# Side-chain swaps in a minibinder against a bacterial GCN5-like N-acetyltransferase

The starting design was a 69-residue minibinder with four strands and a helix, modelled with its sheet against a bacterial GCN5-like N-acetyltransferase.

Target sequence: MTDDICIEWQVCGFEELTPGLLYELLKLRVDVFVVEQACAYPELDGKDQLADTRHLIGRVQDGSLAAYARILAPGVRFSDISFGRVVVAPLYRKKGLGHLLMKQILAAAGQLWPGCHITISAQTYLTAFYRSHGFVPVSDSYPEDGIDHIDMTHNPV

Starting binder: RFRDYEVEVYPLPNGRVAVVVERGGKFVAIYLVDEDGDPVPIFSDVDDVEEVEEVVEEAYEEYLRRVSQ

Structure prediction before any mutation:
Amino acid sequence: MTDDICIEWQVCGFEELTPGLLYELLKLRVDVFVVEQACAYPELDGKDQLADTRHLIGRVQDGSLAAYARILAPGVRFSDISFGRVVVAPLYRKKGLGHLLMKQILAAAGQLWPGCHITISAQTYLTAFYRSHGFVPVSDSYPEDGIDHIDMTHNPV
Amino acid sequence: RFRDYEVEVYPLPNGRVAVVVERGGKFVAIYLVDEDGDPVPIFSDVDDVEEVEEVVEEAYEEYLRRVSQ
Repeated sequence: MTDDICIEWQVCGFEELTPGLLYELLKLRVDVFVVEQACAYPELDGKDQLADTRHLIGRVQDGSLAAYARILAPGVRFSDISFGRVVVAPLYRKKGLGHLLMKQILAAAGQLWPGCHITISAQTYLTAFYRSHGFVPVSDSYPEDGIDHIDMTHNPV
Repeated sequence: RFRDYEVEVYPLPNGRVAVVVERGGKFVAIYLVDEDGDPVPIFSDVDDVEEVEEVVEEAYEEYLRRVSQ
């Protein structure tokens, strides 16, 4: 029997999220970024409910949330498209979903804002991962929330 | 540096480390190792996890020796 996982991907604006789904994605983010990474910071930063913010959600067939990212419109964090909160749920990490999630992020960004560059503030230790998906560094390393970050950019998708 | 893999260890807050693995300049995997010592993959591009996890464990052990001196 193959161990392939079929992921259903969806891209939602804030108003398209049910309270249950919103709670699930926020719990995943807090459990990973605040609790697992032991980093106290305001994880809910006021950007989730902006009209043009998109929540990219990956679920397995039983409905469980397996992967998530938040995509921000040009002008919100950078003049370019941006994204963050890139996470694979702990149960699904050994299944290659980070790669699939990145492909979905790039596809969504190109569909939502054609012709726009993408810029992110990445934790520096993630540089190799993002470089493997076509991002290149465009800043020096700098501290944010106690972890070194670097800005990286991707050409329009 | 370890076998045929290029490995970097990044110290993180609270004694955790990220172990970044490449081969021939191509991304292979990133693991988190916390104070409990069990490596957890964040991102991985390989089906053969055992060899990569051995490399991660060896890199973490070397890191621990360096910081405990």

Binder residues Y10, L12, A18, I30 and I42 gathered around target Y125, while binder F27 and F43 both reached target F129. At the edges, binder N14 and R16 hydrogen-bonded to the target backbone, and binder E53 formed a salt bridge with target K94. All structures and binding changes here came from computation, with nothing measured at the bench.

## N to F at position 14, P to R at 41, F to E at 43

What these swaps did, basically, was reduce predicted binding. Binder loop residue N14 had hydrogen-bonded to the backbone of target A38. On strand 4, P41 had met target K94, and F43 target V86, G98, L126 and F129. The candidate could not be placed reliably, though a charge in that greasy pocket was a plausible liability.

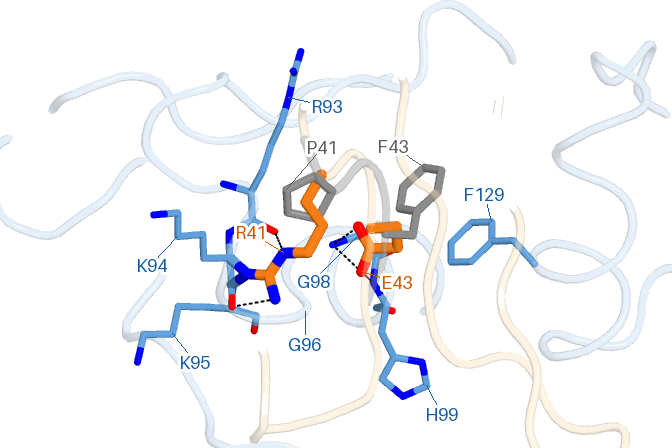
F to E at 43 and P to R at 41 near target K94 and F129, with old side chains gray, new ones orange and target residues blue. Throughout, dashed lines are the polar contacts of just the one model drawn; some don't hold up in repeat predictions, and the text doesn't count them.

## V to F at position 49

With this swap applied, predicted binding was roughly maintained. The helix valine had made no consistent contact, and the longer phenylalanine reached target K94 without evident benefit. It was not kept.

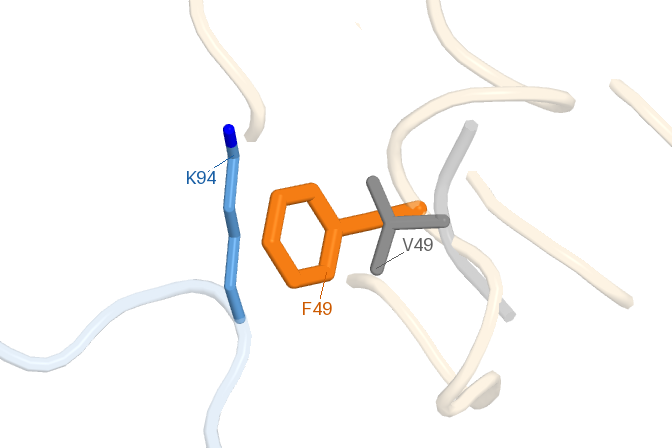
V to F at 49 beside target K94.

## Y to F at position 10, R to M at 16, V to S at 20

Here was the computed call: binding was up, and this became the best design so far. On strand 1, F10 still lay against target Y125. On strand 2, M16 kept contact with target Q37 but lost arginine's hydrogen bond to the E36 backbone, and S20 remained peripheral. Binder N14 and L32 also gained contacts with target Q37, so that edge may have settled more closely.

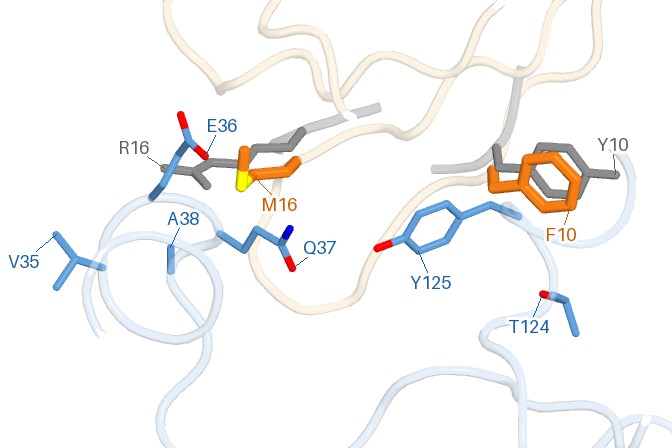
R to M at 16 and Y to F at 10, with target E36, Q37 and Y125.

## I to V at position 30

In the model, this swap rendered the binder more potent than the best design so far, and it was kept. The strand 3 isoleucine had touched target Y125 and L126, whereas valine met only L126. Losing a methyl group perhaps eased a tight fit.

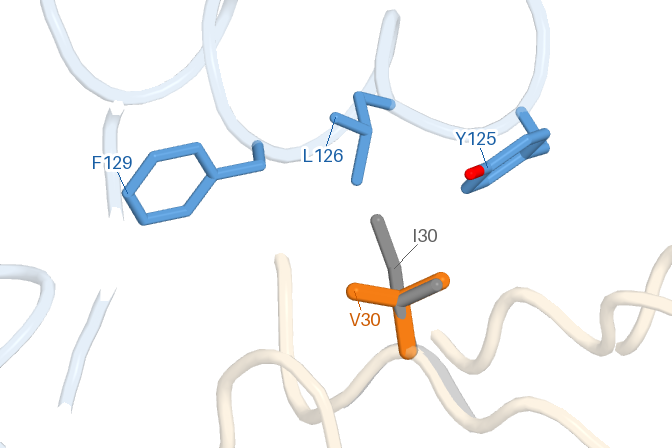
I to V at 30, with target Y125, L126 and F129.

## P to A at position 13, S to D at 44, D to K at 47

What this variant did to predicted binding was reduce it. On strand 4, D44 added a hydrogen bond to the backbone of target K94, but A13 on strand 1 only grazed target G146, where proline had rested. Loop position 47 stayed clear of the target. Binder F43 also lost target F129, possibly outweighing the new bond.

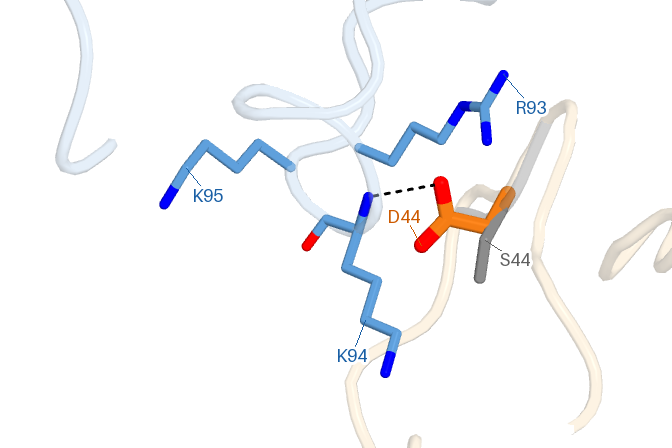
S to D at 44 near target R93, K94 and K95.

## N to R at position 14, I to L at 42, S to A at 44

These swaps basically left predicted binding as it was, and were dropped. Binder R14 gave up asparagine's hydrogen bonds to the backbone of target Q37 and A38, while A44 gained backbone bonds to target K95 and G96. L42, like isoleucine, touched target Y125. Gains and losses may have cancelled.

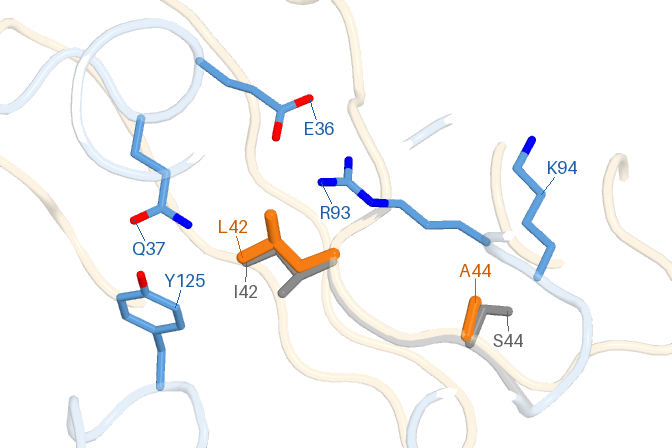
I to L at 42 and S to A at 44, with target K94 and Y125.

## Y to R at position 31, V to N at 40, P to E at 41

With these applied, predicted binding was sharply reduced. On strand 4, N40 lost valine's contact with target E36, and E41 lost proline's backbone hydrogen bond to target R93, only skimming R93 and K94. On strand 3, R31 lost tyrosine's faint contact with target K94. Opposite charge apparently could not substitute for a close fit.

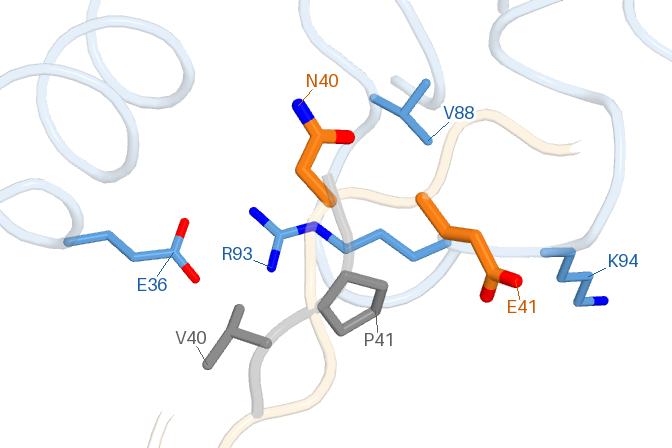
P to E at 41 and V to N at 40, with target E36, R93 and K94.

## F to Y at position 10, S to V at 20, P to V at 41

The computed call was that binding was down. Binder V41 preserved proline's contacts and V20 stayed peripheral, but Y10 lost the contact phenylalanine had by now made with target T124. Contacts with target G146 and A128 also disappeared. Undoing the earlier swaps at 10 and 20 was the likelier cause.

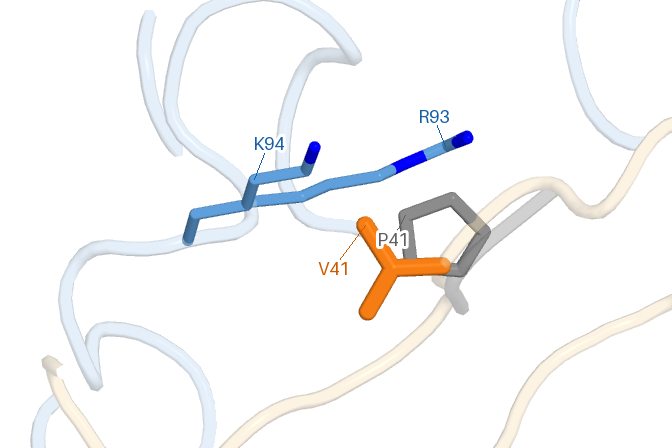
P to V at 41 beside target R93 and K94.

## P to V at position 41, S to A at 44, V to F at 49

This trio was predicted to make the binder more potent, and was carried forward. Binder V41 retained the backbone bond to target R93, F49 lay against target K94, and A44 lost serine's contact with that lysine. Nonpolar neighbors might suit the lysine's hydrocarbon stem, but each swap had appeared before without a gain, so none could be singled out.

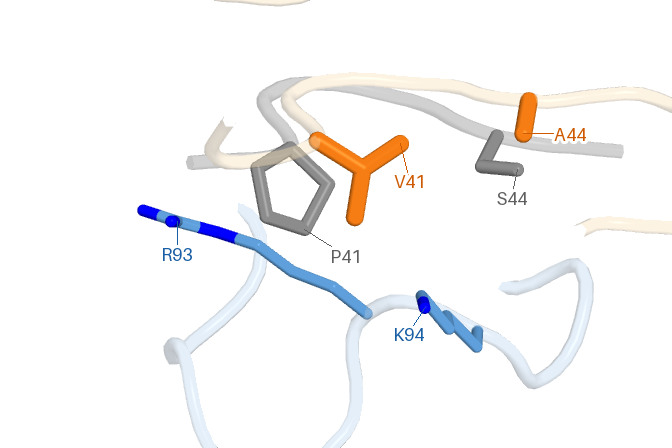
P to V at 41 and S to A at 44, with target R93 and K94.

## A to L at position 18, F to A at 27, L to A at 32

What this variant did to predicted binding was cut it severely. On strand 2, A18 had faced target Y125. On strand 3, F27 had covered target A128 and F129, and L32 had spanned target Q37 and Y125. No dependable bound arrangement emerged, perhaps because one spot was crowded while others were hollowed out.

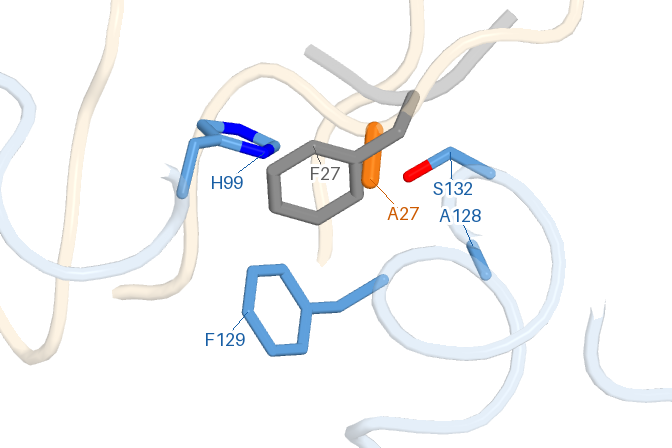
F to A at 27 near target A128, F129 and S132.

## P to H at position 13, A to D at 18, D to S at 45

These swaps, basically, lowered predicted binding a great deal. Binder H13 hydrogen-bonded to the backbone of target G146 but lost I147, and loop residue S45 picked up only glancing contacts. D18 put a carboxylate against target Y125, where shedding water was probably costly. Binder L12, M16 and V30 lost contacts too.

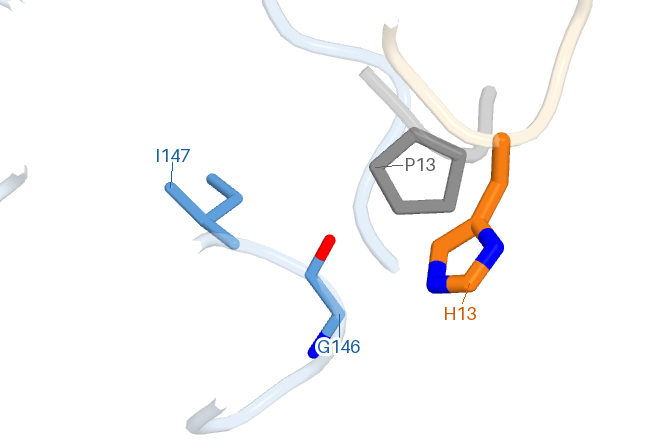
P to H at 13 beside target G146 and I147.

## L to Q at position 12, V to L at 30, V to I at 40

With these applied, modelled binding was reduced. Binder Q12 on strand 1 still met target Y125, L30 still met target Y125 and L126, and I40 pressed closer to target E36. The contacts explained little, though extra bulk at 30 or polarity at 12 could have hurt.

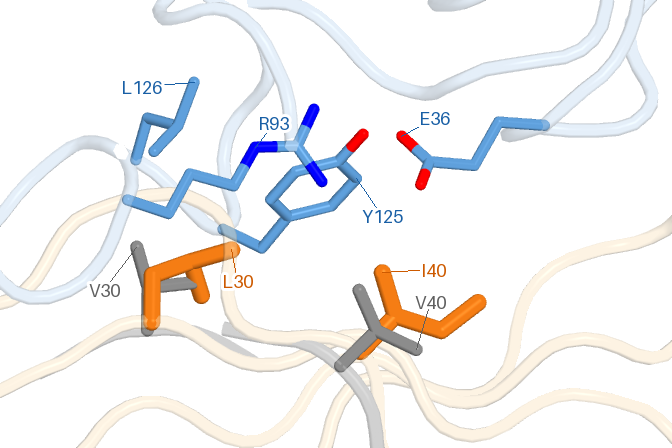
V to L at 30 and V to I at 40, with target E36, Y125 and L126.

## V to A at position 7, V to T at 40, L to V at 64

The computed call here was up, and all three swaps were kept. Position 7 on strand 1 and position 64 on the helix lay away from the target, while T40, like valine, only brushed target E36 and R93. Binder P13 and N14 even lost contacts, so the interface did not explain the gain.

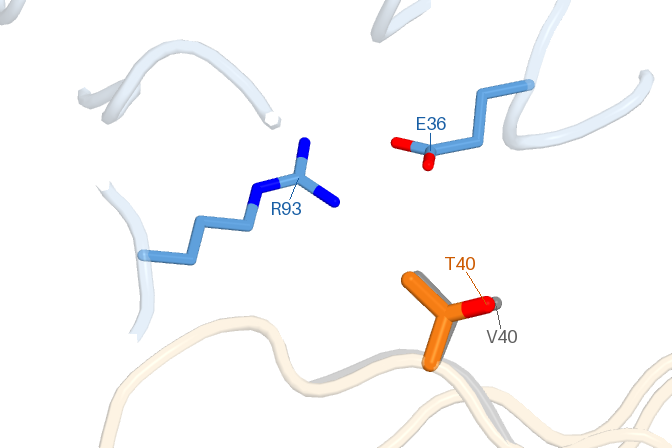
V to T at 40 near target E36 and R93.

## I to Y at position 42, F to Q at 43, F to Y at 49

This candidate was predicted to be far less potent. Binder Y42 reached well beyond isoleucine, touching target V32, R93, Y125 and L126 and hydrogen-bonding to Q37. Y49 added a bond to the backbone of target K94. However, Q43 kept only target F129 from phenylalanine's pocket, and vacating that space likely outweighed the additions.

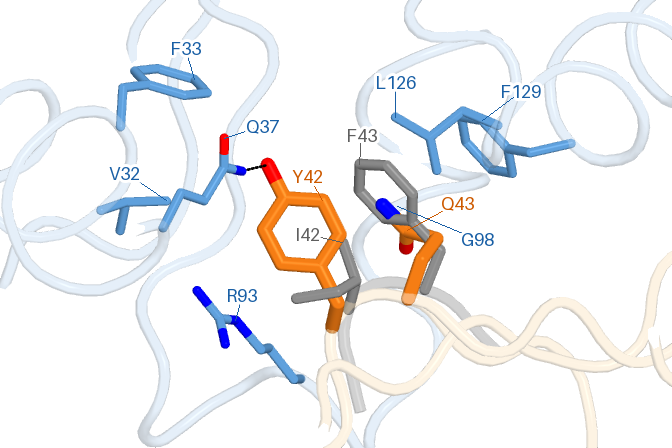
I to Y at 42 and F to Q at 43, with target Q37, L126 and F129.

## F to L at position 27

What this lone swap did to predicted binding was reduce it drastically. Leucine still touched target A128 and F129, but binder F43 lost target V88 and G98, and binder E22 lost target A128. The flat ring apparently helped seat its neighbors in a way leucine could not.

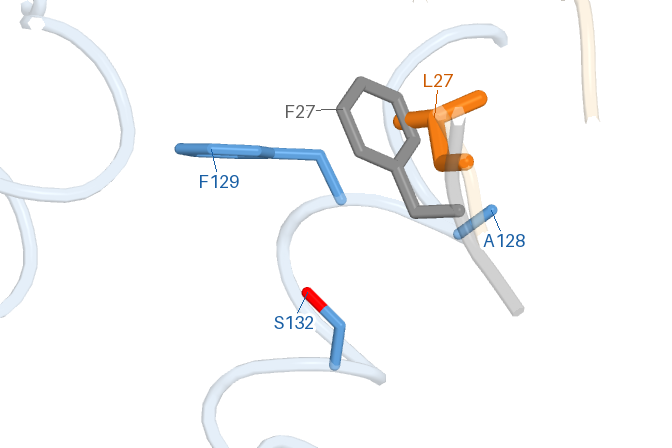
F to L at 27, with target A128, F129 and S132.

## N to S at position 14, A to I at 18, F to M at 43

Basically, these swaps weakened predicted binding. Binder S14 lost the hydrogen bond to the backbone of target A38, and I18 put more bulk against target Y125. M43 kept target V88 and F129 but missed V86, G98 and L126, suggesting that a flexible chain filled the pocket less well than a ring.

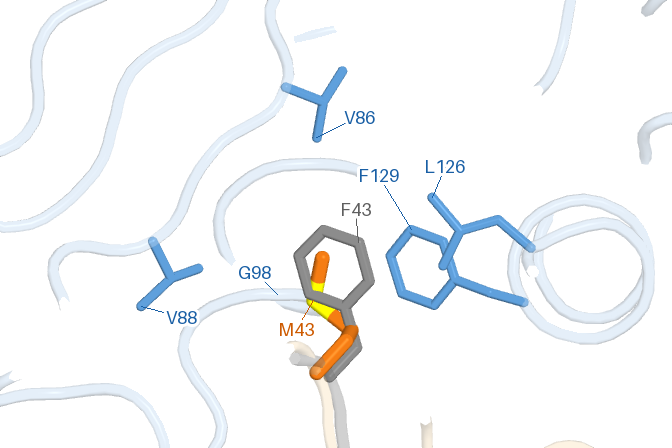
F to M at 43 among target V86, V88, G98, L126 and F129.

## What the predictions favor for this target

The best design overall was the candidate that introduced A7, T40 and V64, and it also carried F10, M16, S20, V30, V41, A44 and F49. It was predicted to bind far better than the start, with a confidently modelled interface.

Final binder: RFRDYEAEVFPLPNGMVAVSVERGGKFVAVYLVDEDGDPTVIFADVDDFEEVEEVVEEAYEEYVRRVSQ

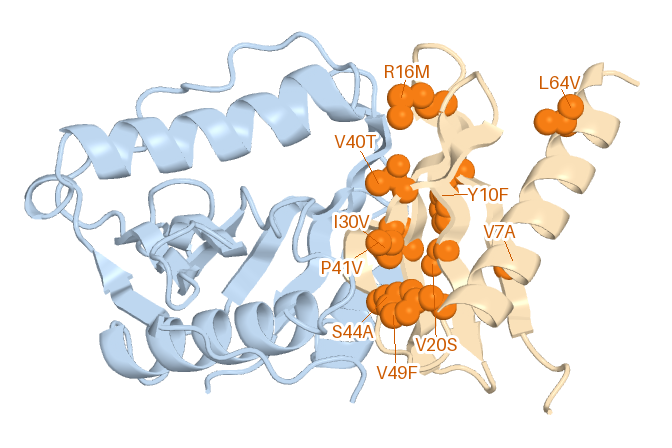
The final complex, with the target pale blue, the binder pale orange and side chains changed from the start as orange spheres.

The predictions favored a mostly nonpolar sheet face with rings at binder positions 27 and 43, the first over target A128 and F129, the second among target V86, V88, G98, L126 and F129. Around target Y125, they favored compact binder residues, V30 and A18, flanked by F10, L12 and L32. Only the preferences at 27 and 30 rested on isolated swaps.

At the rim, the favored arrangement had binder P13 against target I147, M16 against target Q37, and N14 bonded to the backbone of target A38. Binder V41 held target R93 through a backbone bond, while F49 and the acidic E53 flanked target K94.

The predictions argued against replacing the rings at 27 and 43, adding bulk at 18 or 30, and putting charge at 18, 41 or 43. Extra hydrogen bonds did not rescue candidates that gave up this close nonpolar fit.